An aspartate on a helical stretch of a bacterial thioredoxin domain-containing protein was the most distinctive residue of this site. It lay beside a phenylalanine, and both helices of the starting design, a 69-residue minibinder, reached it. All structures here were modelled, and every verdict on binding is a prediction drawn from those models rather than a measurement.

Target sequence: MFEGFKEVTDKDFYKAVMMNPKPSVVVFTDPNNPANEQIKPILEKYQKLYGDKIDFFYMDVTKNTSFEDFGIFNFPAILYFRDTMELDRHDFIPTEEMVEQAIKRLLRMV

Starting binder: SEERREREALMNYLDIIHQFTVERLLEQAAGSGSPEERREIGELIVRLVRARLRKQRAAEAADAAEDAQ

The two are predicted to dock like this:
Amino acid sequence: MFEGFKEVTDKDFYKAVMMNPKPSVVVFTDPNNPANEQIKPILEKYQKLYGDKIDFFYMDVTKNTSFEDFGIFNFPAILYFRDTMELDRHDFIPTEEMVEQAIKRLLRMV
Amino acid sequence: SEERREREALMNYLDIIHQFTVERLLEQAAGSGSPEERREIGELIVRLVRARLRKQRAAEAADAAEDAQ
Repeated sequence: MFEGFKEVTDKDFYKAVMMNPKPSVVVFTDPNNPANEQIKPILEKYQKLYGDKIDFFYMDVTKNTSFEDFGIFNFPAILYFRDTMELDRHDFIPTEEMVEQAIKRLLRMV
Repeated sequence: SEERREREALMNYLDIIHQFTVERLLEQAAGSGSPEERREIGELIVRLVRARLRKQRAAEAADAAEDAQ
């Protein structure tokens, strides 16, 4: 899927993301969606840069349902979490600058 | 059981998220001057409510099955 990302499911989402003392980035997508290739290089870049400070996850939307309560209707979607709170989301294909700004907010750099 | 407690913790969190999501969509609709946009937001809210009810029914069924053993 995405290099360096860990899979989360309905079973472990709360513990992995909401109880996590580190900020998290979660990609919600169908693994077979060709649009994943448009975000993969960007997200893998930031995983390599900040993977020790941010946990990166993906959720397979064909096998899980917890994403529905976030009102996510377009995929792939990228949500940014810190301290149980969603700080940002991209439910469209973002530019690299948009991803960078969301990452900087997660890390309190802006 | 531990599995039941984990399921309950997830459902409690998702209840909160659901409420914030519905409120956000209602605010969007209230601020919209477009009848078509308001209708589309209403359809999304119905989808959210139906998905929530489905998850609640599944959790109740799982609890009932556990209690019956």

The binder's first helix lay across the target's Y14, M18, F70 and that aspartate, D69. Its second helix covered the target's F73 and offered positive charges to E68 and D69. Each step tested one mutation against the parent sequence, meaning the best design up to that point.

## Step 1: T21N

Once T21N was made in the first helix, the binder was predicted to grip the target more tightly than the parent sequence did. Threonine had hydrogen-bonded to the backbone of the target's D69. Asparagine instead packed against F70 and hydrogen-bonded to R89, which its longer side chain probably helped it reach. The binder's Y13 also gained a hydrogen bond to the target's T84 backbone, while some packing nearby was lost. T21N was carried forward.

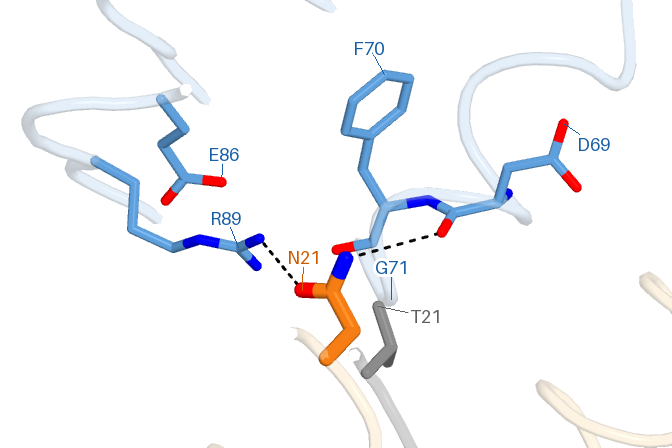
T21N beside the target's D69, F70 and R89, with the old side chain gray, the new one orange and target residues blue. Only one of the repeated predictions is pictured each time, with dashes for its possible hydrogen bonds; the text goes by what most predictions agree on, which may be fewer bonds.

## Step 2: L44Q

The predicted effect of L44Q, in the second helix, was improved binding. Leucine and glutamine both rested on the target's F73, so the contacts did not explain the gain. A polar amide may simply have suited a partly exposed position. L44Q was kept.

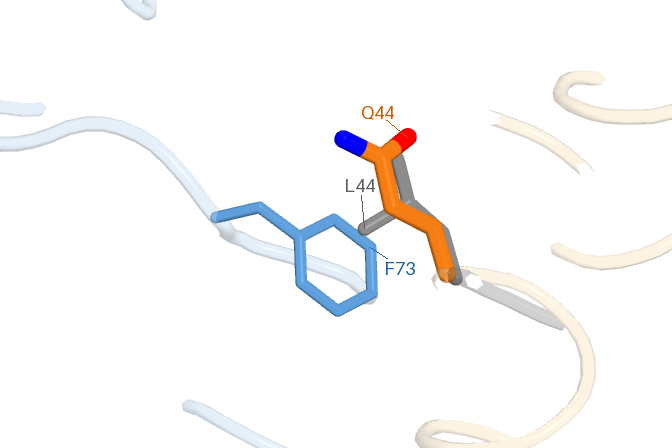
L44Q beside the target's F73.

## Step 3: K55R

The K55R variant, altered further along the second helix, looked like a far worse binder in the prediction. Either side chain formed a salt bridge with the target's D69. Elsewhere, the binder's H18 and N21 gained hydrogen bonds to D69, but N21 lost its bond to R89, a possible source of the penalty. Lysine stayed.

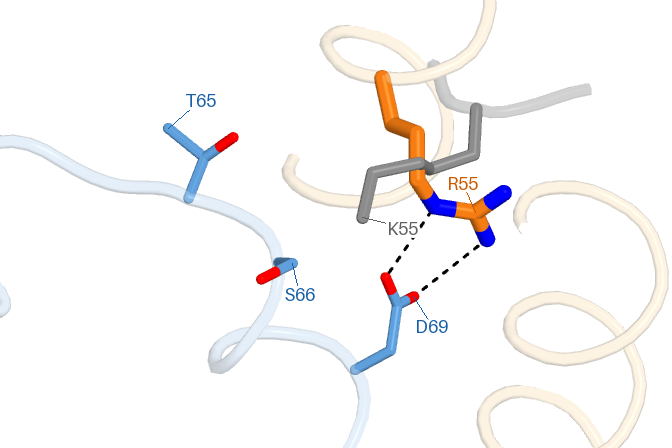
K55R near the target's T65, S66 and D69.

## Step 4: N21D

With N21D, binding was predicted to be much poorer. Aspartate kept the packing on the target's F70 and turned the hydrogen bond with R89 into a salt bridge. However, it also put a negative charge near the target's E86, and repulsion plausibly outweighed the new pairing. Asparagine was retained.

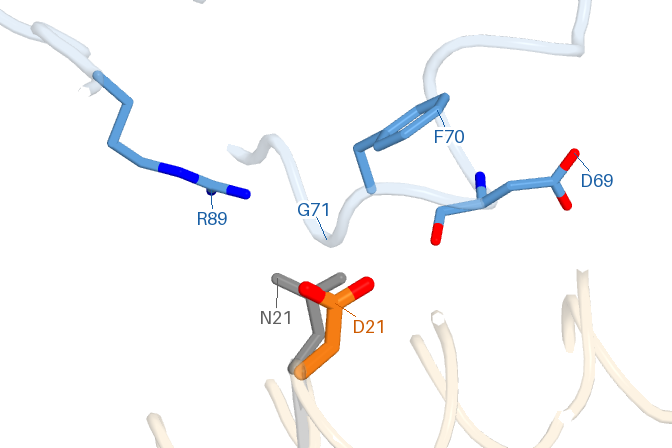
N21D with the target's F70 and R89.

## Step 5: A51T

Owing to A51T, in the second helix, the complex was predicted to strengthen. Alanine had only grazed the target's E68, whereas the larger threonine packed against it. On the first helix, I16 and I17 gained contact with the target's M85, and F20 with E86, although L48 on the second drew away from D69. The added bulk may have seated the whole binder better. A51T joined the parent sequence.

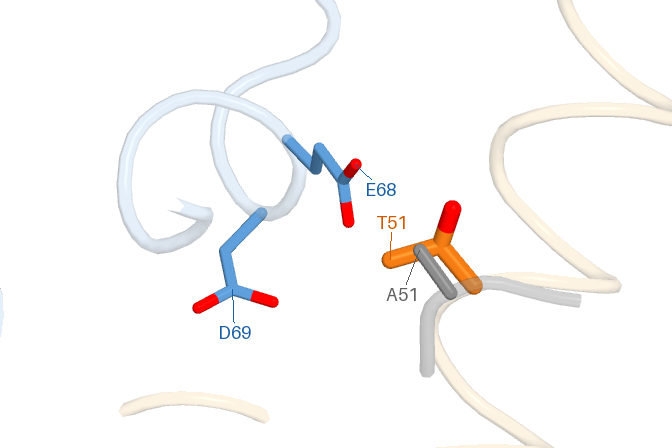
A51T beside the target's E68 and D69.

## Step 6: N21E

N21E lowered the predicted affinity relative to the parent sequence. Like aspartate, glutamate kept the target's F70 contact and paired with R89, but lay close to E86. Both acids thus suggested that a neutral amide better suited a spot flanked by opposite charges. N21E was discarded.

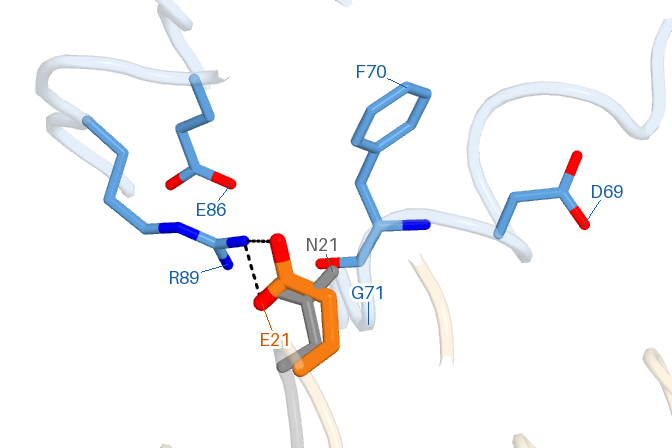
N21E among the target's F70, E86 and R89.

## Step 7: I17T

Once I17T was made, the binder was expected to hold the target more loosely. Isoleucine, on the first helix, had touched the target's F70 and M85. Threonine reached only F70, and the neighbouring I16 lost M85 too. A smaller, more polar side chain probably covered this hydrophobic patch less well, so isoleucine stayed.

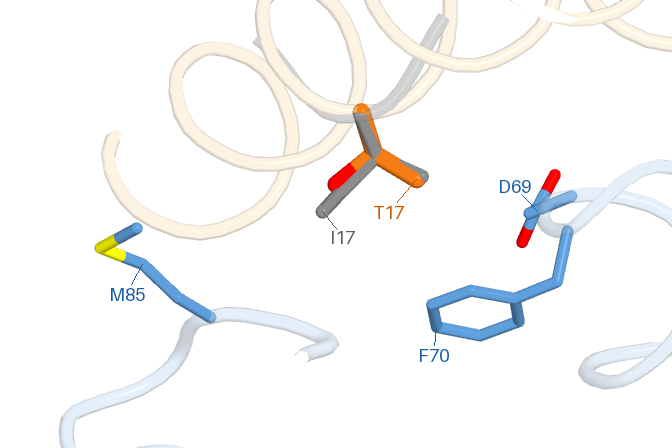
I17T with the target's F70 and M85.

## Step 8: I16K

The effect of I16K was to leave predicted binding about the same. Isoleucine had rested against the target's M85, while lysine found no stable partner. That first-helix contact therefore seemed dispensable. The parent sequence was unchanged.

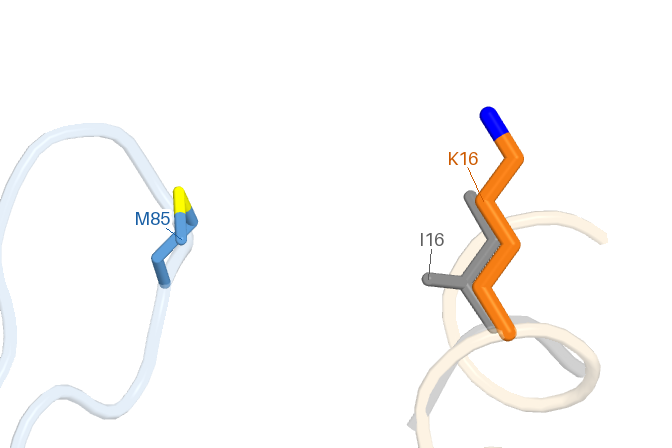
I16K near the target's M85.

## Step 9: T51Q

In the model, the T51Q variant looked like neither a better nor a worse binder. Glutamine preserved threonine's packing on the target's E68 and added packing and a hydrogen bond with D69, while the binder's I17 lost M85. An extra hydrogen bond need not pay, since polar groups give up water to form it. Threonine remained.

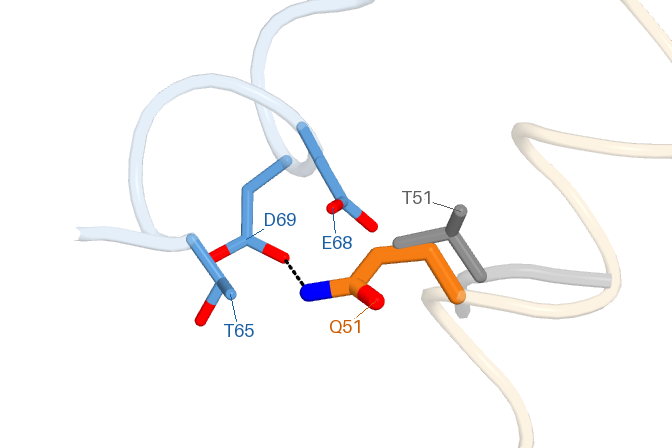
T51Q beside the target's E68 and D69.

## Step 10: R24N

With R24N in the first helix, the expected binding was far poorer. Arginine had hydrogen-bonded to the backbone of the target's G71 and lain against R89, despite their shared charge. The asparagine variant could not be placed on the target with confidence, so its contacts were unknown. It may have been too short to do arginine's job, and it was dropped.

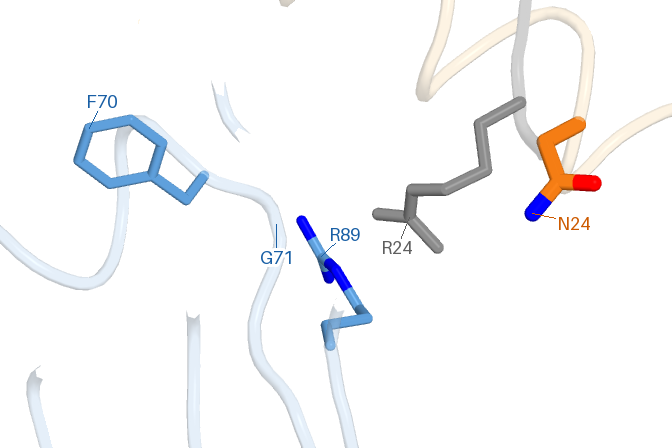
R24N with the target's F70, G71 and R89.

## Step 11: R47K

After R47K, in the second helix, the complex was predicted to hold together much as before. Both side chains lay against the target's F73, suggesting that either long, positively charged residue could cover the ring. Arginine stayed.

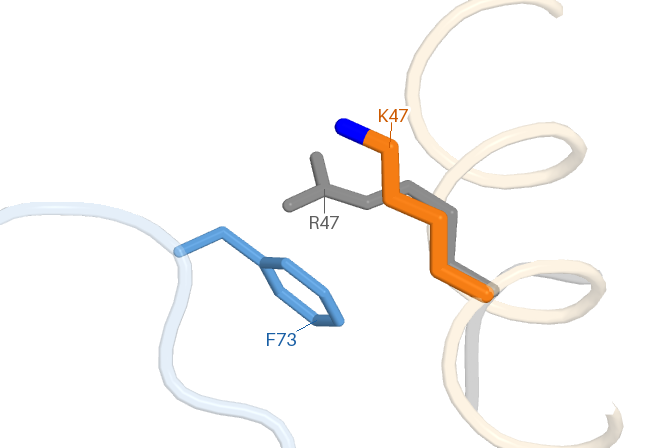
R47K beside the target's F73.

## Step 12: R24I

R24I sharply lowered the predicted affinity. As with asparagine, no reliable binding arrangement emerged. Isoleucine's side chain could not donate arginine's hydrogen bond to the target's G71. With both polar and hydrophobic replacements faring badly, arginine's combination of reach and hydrogen bonding appeared important, and it was retained.

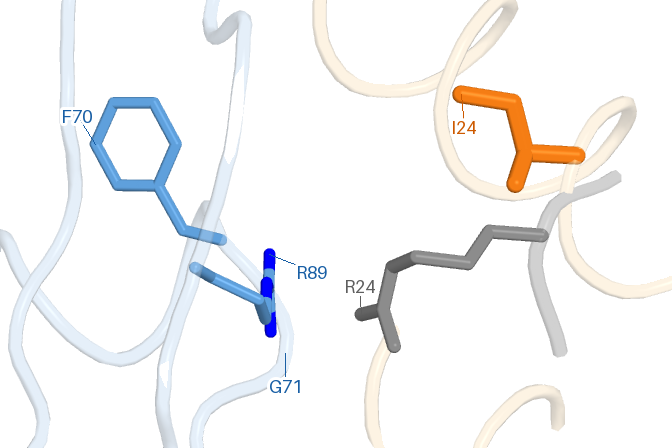
R24I with the target's F70, G71 and R89.

## Step 13: L48E

Once L48E was made in the second helix, the modelled grip became much looser. Leucine had only brushed the target's E68, D69 and G71, and glutamate brushed E68 and G71. The first helix gained contacts around the target's D69, F70 and F73, but lost packing on Y14 and M85. A negative charge beside the acidic pair may have pushed the binder out of position. Leucine stayed.

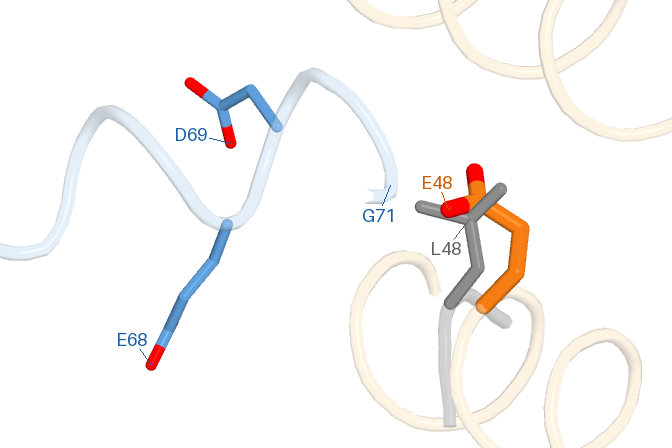
L48E near the target's E68, D69 and G71.

## Step 14: F20G

The predicted effect of F20G, in the first helix, was greatly reduced binding. Phenylalanine had packed against the target's E86. Glycine made no lasting contact, and the binder's I16 and I17 both lost M85. Glycine also tends to destabilize helices, which may have compounded the loss of the ring. F20G was discarded.

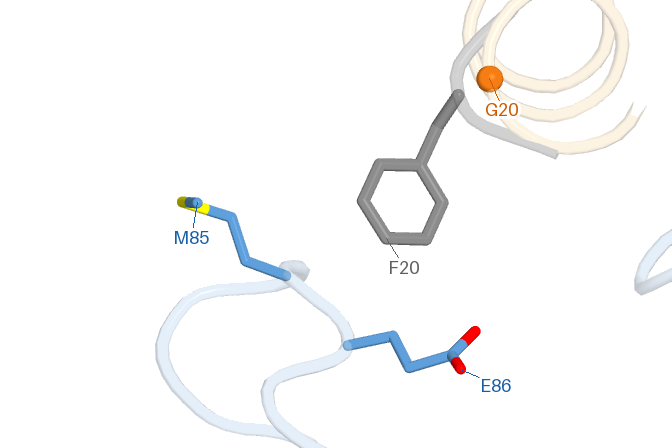
F20G near the target's M85 and E86.

## Step 15: F20H

The F20H variant looked like a worse binder in the model. Histidine gave up the packing on the target's E86 and only skimmed M85, which the binder's I17 also lost. Its penalty was milder than glycine's, suggesting that a smaller, polar ring partly replaced phenylalanine's bulk. Phenylalanine remained.

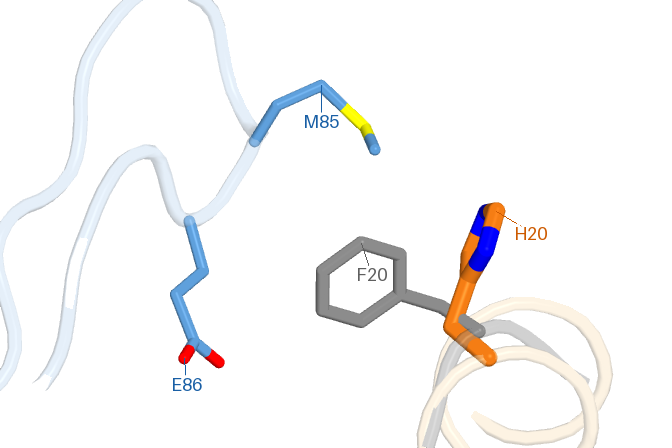
F20H near the target's M85 and E86.

## Step 16: N21T

With N21T, which restored the starting residue, binding was predicted to be much poorer. Threonine lost the hydrogen bond to the target's R89 and only grazed D69, F70 and G71. The binder's H18 and R24 gained hydrogen bonds, but first-helix packing on the target's M85 and E86 disappeared. This agreed with the first step, and asparagine was kept.

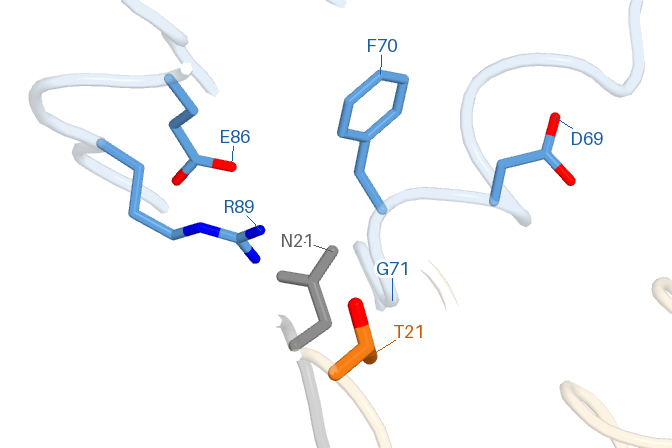
N21T among the target's D69, F70, G71 and R89.

## Step 17: Y13I

After Y13I, in the first helix, the predicted complex was about as strong as before. Tyrosine had packed on the target's Y14, M18 and T84 and hydrogen-bonded to the T84 backbone. Isoleucine made only glancing contact with Y14 and M19, and the binder's I16 and I17 lost M85. The contacts did not explain why this cost so little. Tyrosine stayed.

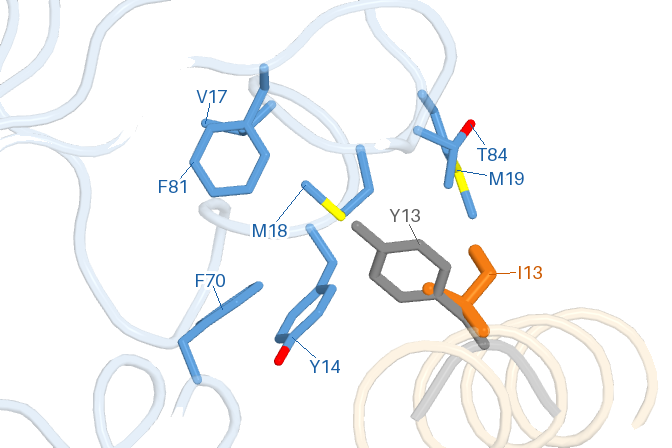
Y13I near the target's Y14, M18, M19 and T84.

## Step 18: K55R

K55R, tested on the current parent sequence, raised the predicted affinity. Arginine again took over lysine's salt bridge with the target's D69, but this time the binder's N21 kept its bond to R89. The parent differed from that of step 3 only by A51T, one helical turn away. Threonine may have steadied the binder enough to accommodate arginine, though the salt bridge alone explained neither result. K55R was carried forward.

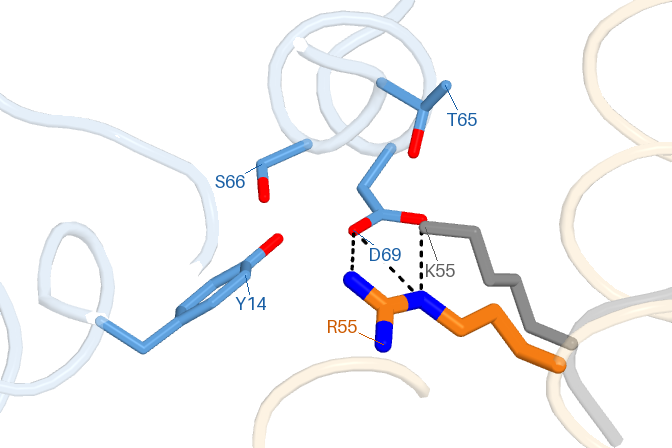
K55R near the target's Y14, S66 and D69.

## Step 19: A9N

Once A9N was made, early in the first helix, the binder was predicted to grip about as tightly as the parent sequence did. Alanine and asparagine each made only marginal contact with the target's M18, as expected of a peripheral position. Alanine was retained.

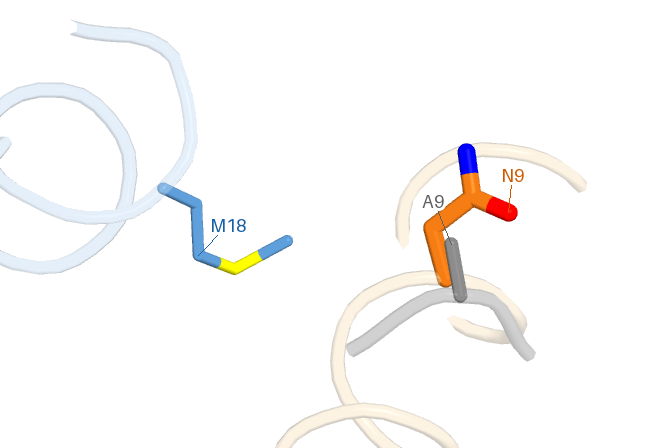
A9N near the target's M18.

## What the predictions favored

The best design came from step 18 and carried T21N, L44Q, A51T and K55R. It was predicted to bind far better than the starting design, with a confidently modelled interface.

Final binder: SEERREREALMNYLDIIHQFNVERLLEQAAGSGSPEERREIGEQIVRLVRTRLRRQRAAEAADAAEDAQ

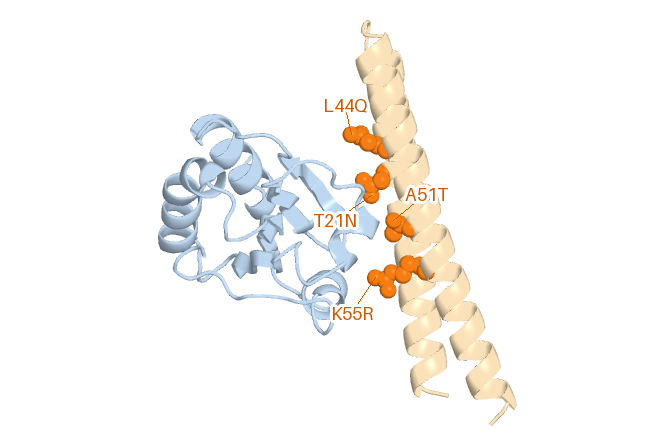
The final complex, with the target pale blue, the binder pale orange and side chains that differ from the start as orange spheres.

On the binder's first helix, the predictions favored hydrophobic isoleucine at 17 against the target's F70, a neutral asparagine at 21 between F70 and R89, and arginine at 24 reaching the G71 backbone. Phenylalanine was also preferred at 20, although its contact with the target's E86 was not evident in the final model. Positions 9, 13 and 16 tolerated the substitutions tried.

On the second helix, they favored glutamine at 44 and arginine or lysine at 47 over the target's F73, and threonine or glutamine at 51 against E68. Arginines at 54 and 55 paired with the target's E68 and D69, but arginine at 55 was favored only with threonine at 51 in place.

The changes to avoid were acids at 21 or 48, where the target already had negative charges nearby, threonine at 17 or 21, smaller side chains at 20, and loss of arginine at 24.